Biochemist: The target is a RelE/ParE family toxin from a type II toxin-antitoxin system of Brevundimonas sp.

Its sequence is: MRRIEWSERAADQLEAAMDWYGERNPDYADVLTDRILETLTALATRPIGRPGERDGTFEKRVLRTPYLLIFALDEDELKVLRLFHLSQDRSEWTQGMDEPQA

The binder is a nanobody that starts as: QVQLQESGGGLVQAGGSLRLSCAASGTTSRILTMGWYRQAPGKEREFVATIFISRKTNYADSVKGRFTISRDNAKNTVYLQMNSLKPEDTAVYYCAVGTSRRTRNAGKYDYWGQGTQVTVSS

Co-folded model of the target and the binder:
């Protein structure tokens, strides 16, 4: 089971999602957060995702949510690079203009 | 299942410093919040400091400016740097970990360490 490391950007994205939904539907904010963390736990055990848009990255939809996890793998670690809402503009990420490890 | 191992407690003179560490192991994929609590004999456990996965921090008023919480997300380790220690800081210090949005509330942590004694002599 790999250790999970959150990039600063991905951690900020999770916190923003929790805050946004927490203000509007706190019960769903709890469920959403649980689903994201459950998906990561499954990936840490068995990293089943599809190749991401940038080399060395992978992506996994968080089922029954509008969120997509972008991550990288090494022998001992899964690094969460981004947490995107599916309606979000990802062009800076896709074009390599975002720092992947930040 | 998350296991927590605290270290760094001990006896120190007033005005001194100590650094506490707490390493989390096991199913660390769900860790969102890490924090420190303390309990002096005959008193209720009280909040000291908490740090979120984003590294945002909160402190009890009694420790602001003297204590600093930090975390190393790659190692799943939380630290508490305690400076300008006072006899009133004498307590057992507990590491705590939250694994849900529900546990972001200070007192609803899912996993607790066994505690480490800090004794500040005058």
């Amino acid at each position: 089971m790999r250790r999970i490391e959150w990039s600063e950007r991905a951690a900020d994205q999770l916190e923003a999602a929790m805050d946004w939904y927490g203000e509007r539907n706190p019960d769903y904010a709890d469920v959403l957060t649980d689903r994201i963390l459950e998906t990561l736990t499954a990936l840490a055990t068995r990293p089943i995702g599809r190749p991401g848009e940038r080399d060395g990255t992978f992506e996994k939809r968080v089922l029954r949510t509008p969120y997509l996890l972008i991550f990288a793998l090494d022998e001992d670690e899964l690094k969460v690079l981004r947490l995107f809402h599916l309606s979000q503009d990802r062009s800076e990420w896709t074009q390599g203009m975002d720092e992947p490890q930040a | 299942q998350v296991q927590l191992q605290e270290s760094g407690g001990g006896l120190v003179q007033a005005g001194g410093s100590l650094r506490l560490s707490c390493a989390a192991s096991g199913t660390t994929s769900r860790i969102l919040t890490m924090g420190w609590y303390r309990q002096a004999p005959g008193k209720e456990r009280e909040f000291v400091a908490t740090i979120f996965i984003s590294r945002k921090t909160n402190y009890a008023d009694s420790v602001k400016g003297r204590f600093t919480i930090s975390r190393d997300n790659a190692k799943n380790t939380v630290y508490l740097q305690m400076n300008s220690l006072k006899p009133e800081d004498t307590a057992v210090y507990y590491c705590a970990v939250g694994t849900s949005r529900r546990t972001r509330n200070a007192g609803k942590y899912d996993y607790w360490g066994q505690g480490t004694q800090v004794t500040v002599s005058s």

Where does it sit?

Structural biologist: Across a helical face of the toxin and an adjoining strand. All structures and outcomes here are computed predictions, not measurements. Numbering runs sequentially along each chain, with no antibody scheme. The binder's CDR1 lies against target L37 and T41, CDR2 covers target W6, A11 and E15, and an arginine-rich CDR3 reaches target M18 and the acidic residues E15, D19, D30 and D34.

Biochemist: Which direction does affinity move with R30Y and R101Y in the binder?

Structural biologist: Downward, by prediction. Binder R30 in CDR1 forms a salt bridge with target D34, and R101 in CDR3 forms one with target D30. The tyrosines pack on target L37 and M18 respectively but cannot pair charges, which may explain the loss. The starting design remains the current lead.

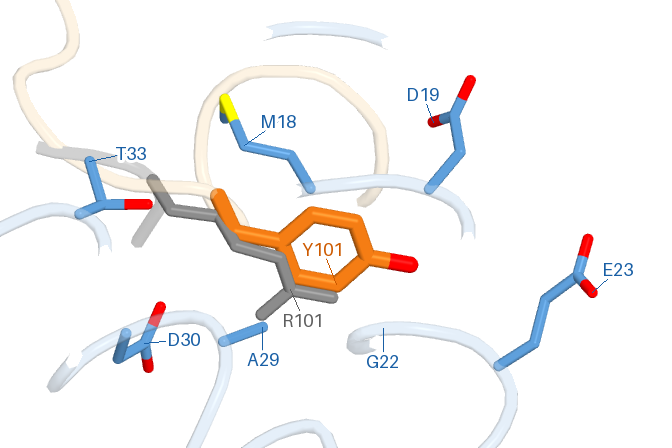
Binder R101Y near target M18, G22 and D30, with the old side chain gray, the new one orange and target residues blue. In every panel, a dashed line is a polar contact in that particular model; the text counts only contacts that most of the models share.

Biochemist: Do T27G and R30F weaken binding?

Structural biologist: Yes, predicted binding falls sharply. Binder T27 only grazes target M1, and glycine has no lasting contact. F30 trades the bridge to target D34 for packing on L37 and L40. The pose shifts, separating binder S29 from target T41 and breaking binder K56's bridge to target E15.

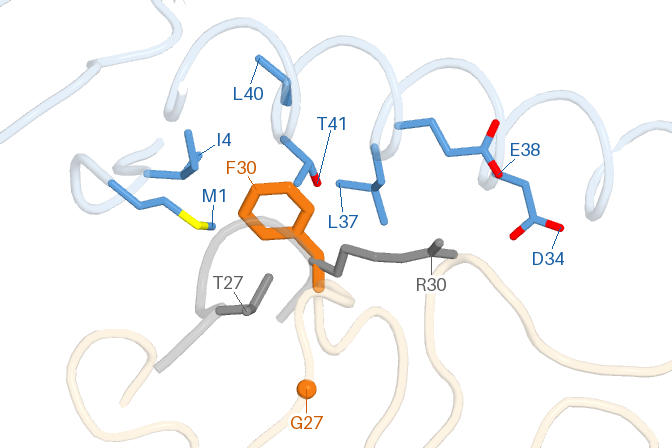
Binder R30F and T27G with target M1, D34, L37 and L40.

Biochemist: Do R30H and R101L impair binding?

Structural biologist: Yes, severely in the model. Binder H30 hydrogen-bonds to target T41 and still rests on L37, while binder L101 retains only the packing on target M18. Both arginines' salt bridges are gone again, and the new contacts apparently don't compensate.

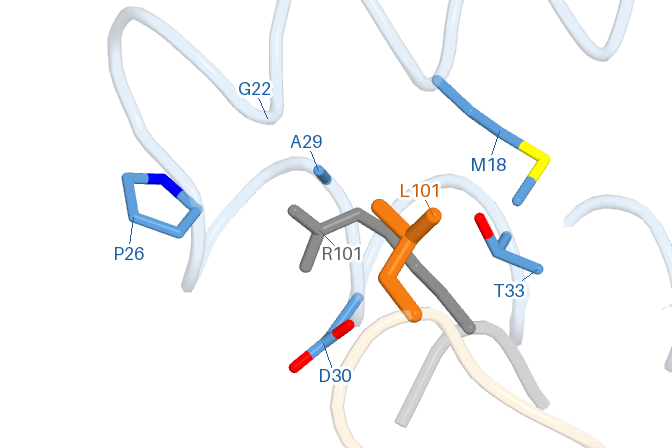
Binder R101L with target M18, P26, D30 and T33.

Biochemist: Do T99S and R101G strengthen the binder's hold?

Structural biologist: Yes, predicted binding strengthens, and this candidate becomes the current lead. Binder residue 99 touches the target lightly either way, and G101 gives up arginine's extensive contacts. But the pose shifts, bringing binder L32 onto target W6 and L14, and binder F52 onto L14 too. Perhaps a less bulky CDR3 lets those hydrophobic groups meet, though the credit belongs to the pair.

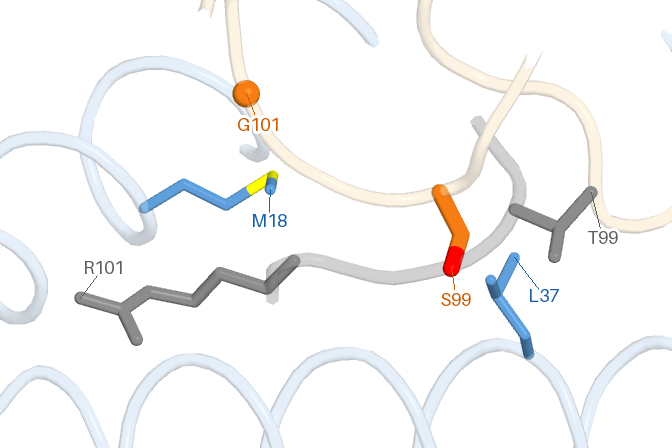
Binder R101G and T99S near target M18 and L37, with the old binder laid onto the new pose.

Biochemist: What's your best estimate for F52Y with S99L: stronger, weaker or preserved binding?

Structural biologist: Much weaker, by this prediction. In the current lead, binder F52 packs against target L14, E15 and M18, while S99 skims target M18, T33 and L37. Larger side chains might crowd that surface, but this candidate has no reliable pose to show it.

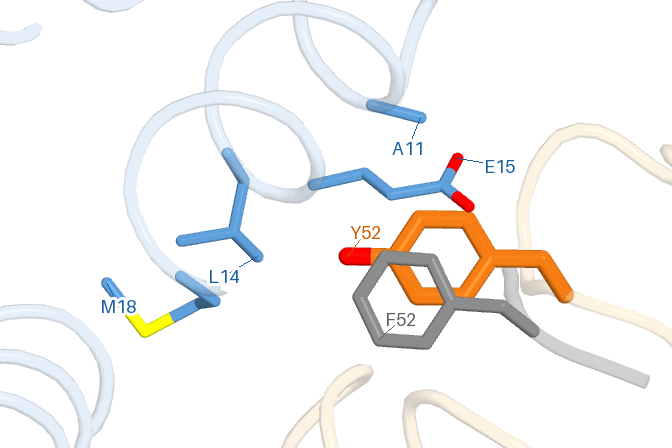
Binder F52Y with target A11, L14, E15 and M18.

Biochemist: Which way does affinity go with S29F and R30G?

Structural biologist: Downward, as computed. Binder S29 rests against target I4, whereas F29 lies on target T41. Binder G30 loses the bridge to target D34 and most of the contact with L37. Leaving that acid without its partner is a plausible cost, but either mutation could contribute.

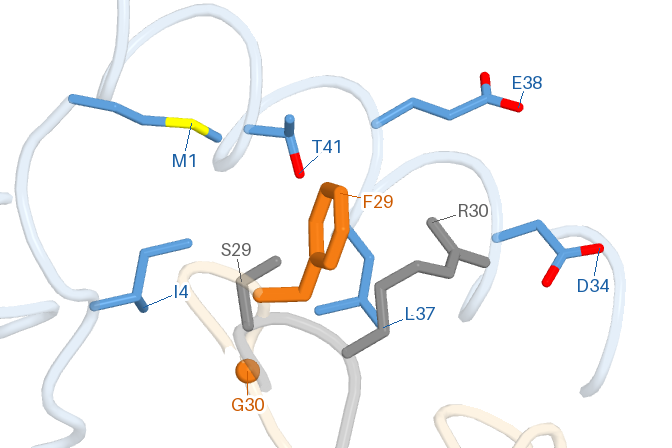
Binder S29F and R30G with target I4, D34, L37 and T41.

Biochemist: Do I53N and S54G weaken binding?

Structural biologist: Yes, the predicted loss is large. In the current lead's CDR2, I53 covers target W6 and A11, and S54 hydrogen-bonds to target E15. Asparagine is polar and glycine has no hydroxyl, so both interactions probably suffer, although the candidate's placement is uncertain.

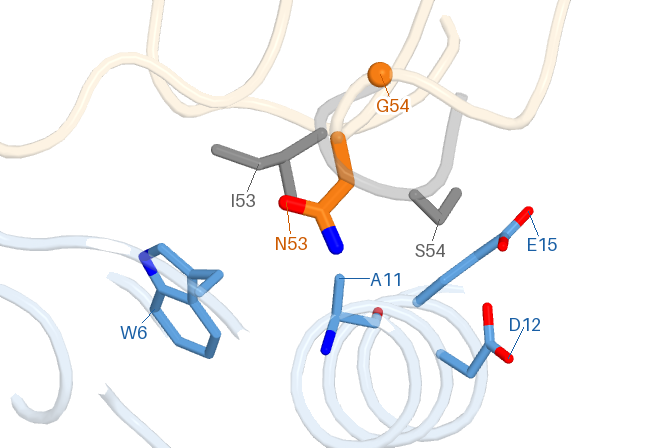
Binder I53N and S54G, laid onto the earlier design's pose, near target W6, A11 and E15.

Biochemist: Is binding impaired by S100F with R102N?

Structural biologist: Yes, heavily, according to the prediction. Binder S100 brushes target M18 and D30, and R102 now pairs with target E15. Added bulk or lost charge could be responsible; without a dependable pose, the contacts can't say.

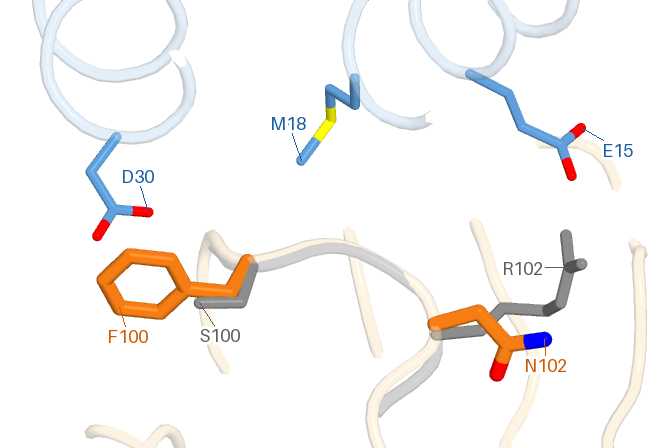
Binder S100F and R102N, laid onto the earlier design's pose, near target E15, M18 and D30.

Biochemist: Do R30L and K56Y tighten the hold on the target?

Structural biologist: No, modelled binding gets far weaker. Binder R30 and K56 form salt bridges with target D34 and E15 respectively, which neither replacement can do. That seems a poor match for an acidic surface, but no trustworthy pose emerges.

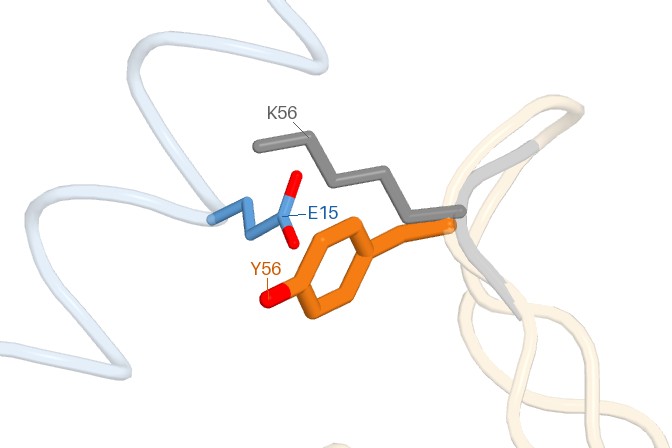
Binder K56Y, laid onto the earlier design's pose, beside target E15.

Biochemist: Would you estimate that S100G and R102P strengthen, weaken or preserve binding?

Structural biologist: They strengthen it, by this prediction, and both carry forward into the current lead. The contacts don't explain it: binder G100 just grazes target T33, and P102 gives up the bridge to target E15 with nothing steady in return. Glycine permits unusual backbone angles and proline restricts them, so together they may favor a suitable loop shape.

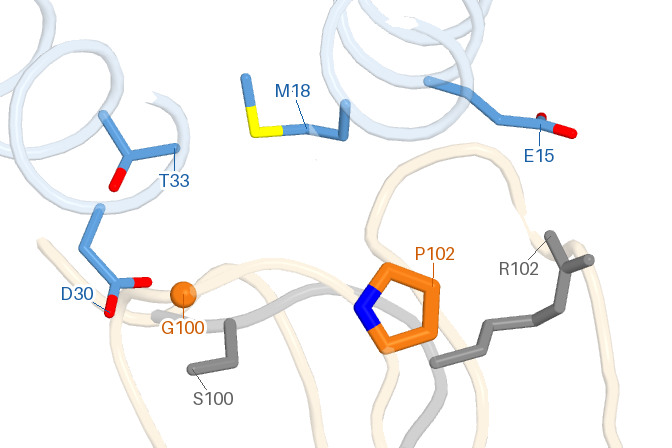
Binder R102P and S100G with target E15, M18, D30 and T33.

Biochemist: Where does affinity move with L32N and K108Y?

Structural biologist: Steeply downward in the model, with a different pose. Binder L32 nestles among target W6, L14, T33 and L37; asparagine keeps only W6 and hydrogen-bonds to the target's I4 backbone. Binder Y108 exchanges lysine's bridge to target D30 for packing on L37. Both the hydrophobic anchor and the charge pair may be missed.

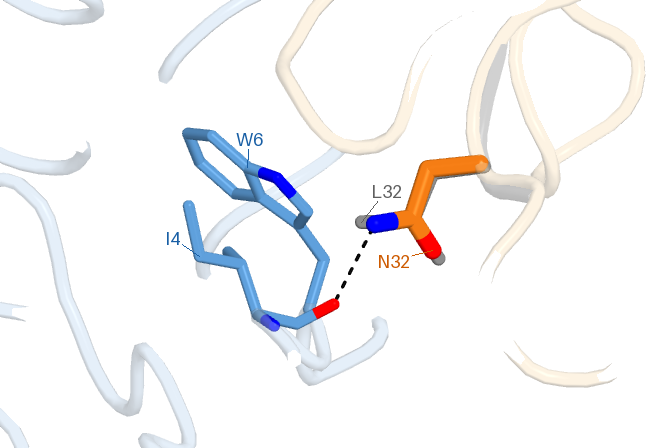
Binder L32N near target I4 and W6, with the old binder laid onto the new pose.

Biochemist: Do I53V and S99A weaken binding?

Structural biologist: Yes, greatly, as predicted. The shorter binder V53 still reaches target W6 but loses A11, and binder A99 loses serine's light touch on target D34. Binder S29 also leaves target I4. These modest changes don't fully account for so large a drop.

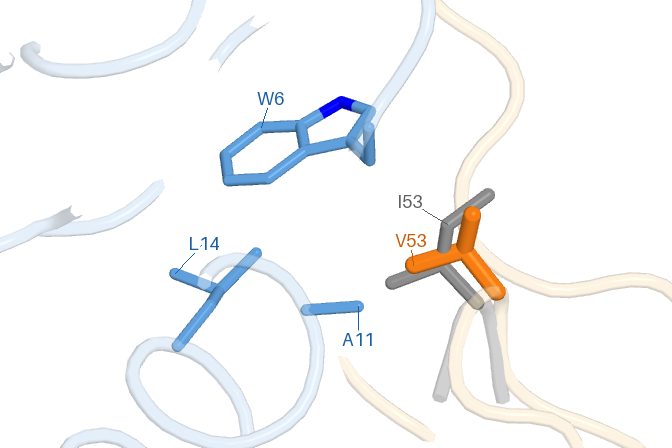
Binder I53V with target W6, A11 and L14.

Biochemist: Do S99T and G100S impair binding?

Structural biologist: Yes, computed binding is badly impaired. Both restore starting residues. Binder T99 actually packs more firmly on target L37, and S100 brushes target D30 instead of T33, so the contacts offer no clear cause. The loop may accommodate these residues poorly now that it contains G101 and P102.

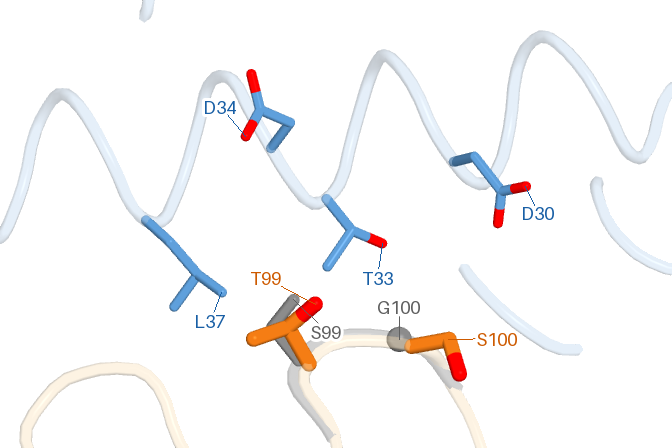
Binder S99T and G100S with target D30, T33, D34 and L37.

Biochemist: Do I53F and K108R strengthen the hold?

Structural biologist: No, it is predicted to be much weaker. Binder F53 leaves target W6 and A11 for E8. Binder R108 bridges to target D34 rather than D30, while still contacting D30. The pose shifts, and binder R30 loses target D34 and L37. Bulkier side chains seem to rearrange the interface even when their chemical class is kept.

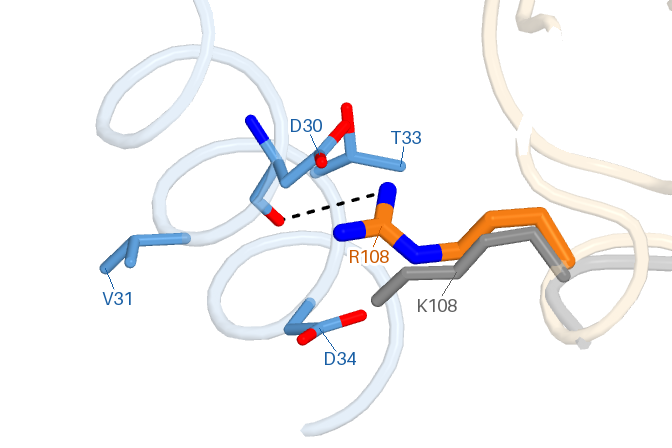
Binder K108R near target D30 and D34, with the old binder laid onto the new pose.

Biochemist: What's your estimate for R30G with G100R: strengthened, weakened or preserved?

Structural biologist: Strengthened, by this prediction, making this candidate the current lead. Binder G30 surrenders the bridge to target D34, but binder R100 pairs with both target D30 and D34, and hydrogen-bonds to T33 and the D30 backbone. The binder's S99 also gains a backbone hydrogen bond to target T33. R30G fares worse alongside S29F, which suggests it is tolerated here because CDR3 takes over the charge pairing.

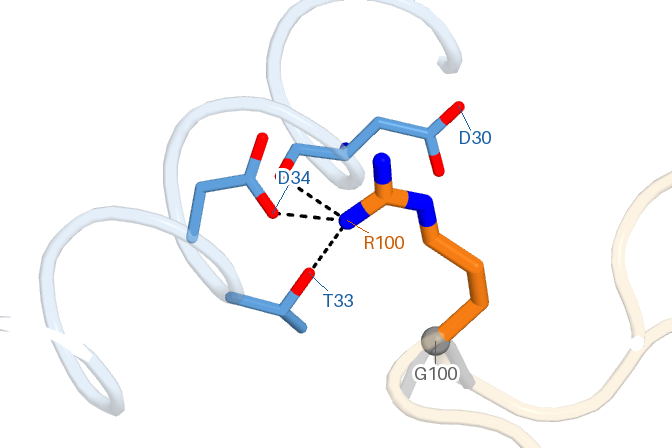
Binder G100R with target D30, T33 and D34.

Biochemist: Which direction does affinity take with I53L and G101S?

Structural biologist: Downward, in the prediction. Binder L53 touches target A11 as well as W6, where isoleucine now packs only on W6, and binder S101 merely skims target M18. However, binder L32 loses its packing and S99 its hydrogen bond at target T33, and binder R100 loses its bond to the target's D30 backbone. A side chain at 101 may disturb how the loop sits.

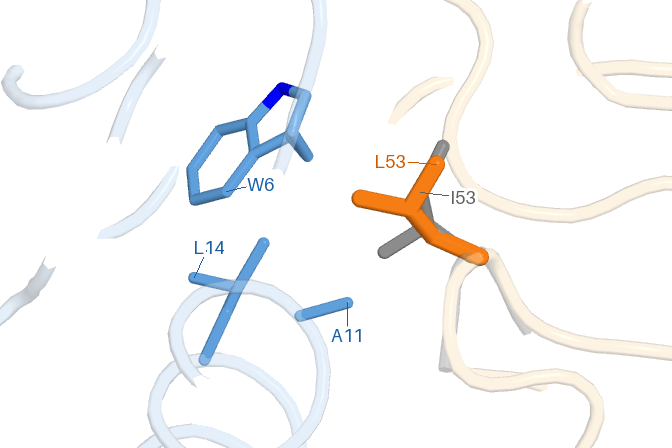
Binder I53L with target W6, A11 and L14.

Biochemist: Do G30S and R100Y weaken binding?

Structural biologist: Yes, the expected weakening is large. Binder S30 makes only glancing contacts, much like glycine. Binder Y100 hardly reaches target D30 and T33, so arginine's salt bridges and hydrogen bonds vanish, and binder L32 and S99 lose their grip on target T33. Losing that polar network is the likeliest cause.

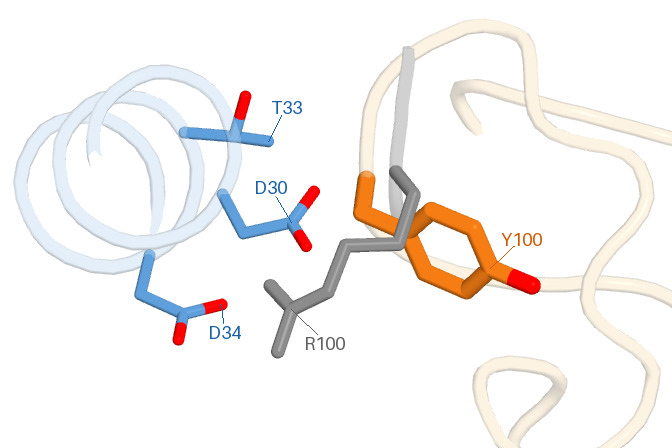
Binder R100Y with target D30, T33 and D34.

Biochemist: Which design comes out best overall?

Structural biologist: The one carrying R30G, T99S, S100R, R101G and R102P relative to the start. Its predicted binding is far better than the starting design's, and its interface is modelled with confidence.

Its sequence is: QVQLQESGGGLVQAGGSLRLSCAASGTTSGILTMGWYRQAPGKEREFVATIFISRKTNYADSVKGRFTISRDNAKNTVYLQMNSLKPEDTAVYYCAVGSRGPTRNAGKYDYWGQGTQVTVSS

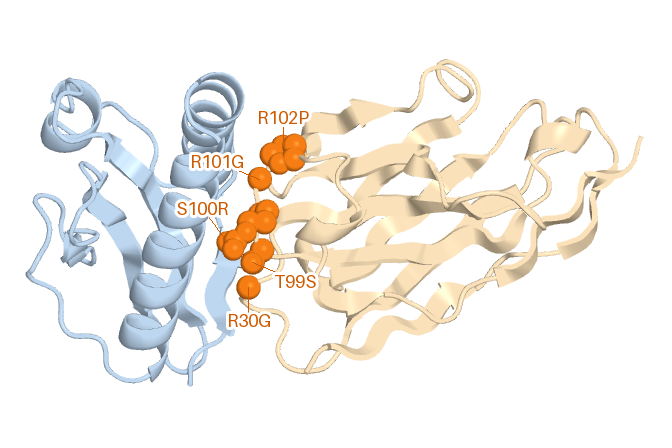
The final complex, with the target pale blue, the binder pale orange and side chains that differ from the start as orange spheres.

Biochemist: So what does this target want from a binder?

Structural biologist: The predictions favor a hydrophobic center flanked by positive charges. Binder L32 sits among target W6, L14, T33 and L37, with binder F52 on target L14 and E15, and binder I53 on target W6. On one side, binder S54 offers a hydroxyl to target E15, and binder K56 pairs with target D19. On the other, binder R100 engages target D30, T33 and D34, joined at D30 by binder K108. Small binder S29 rests on target I4, while S99, G101 and P102 appear to suit the shape of CDR3.

Because the mutations come in pairs, individual preferences remain inferences. Still, the predictions disfavor polar replacements in the hydrophobic center, any tested substitute for binder I53, aromatics at binder position 100, and leaving target D34 without a positive partner. More arginine is not automatically better: the favored design sheds it at 30, 101 and 102, and places it at 100, where it reaches both neighboring aspartates.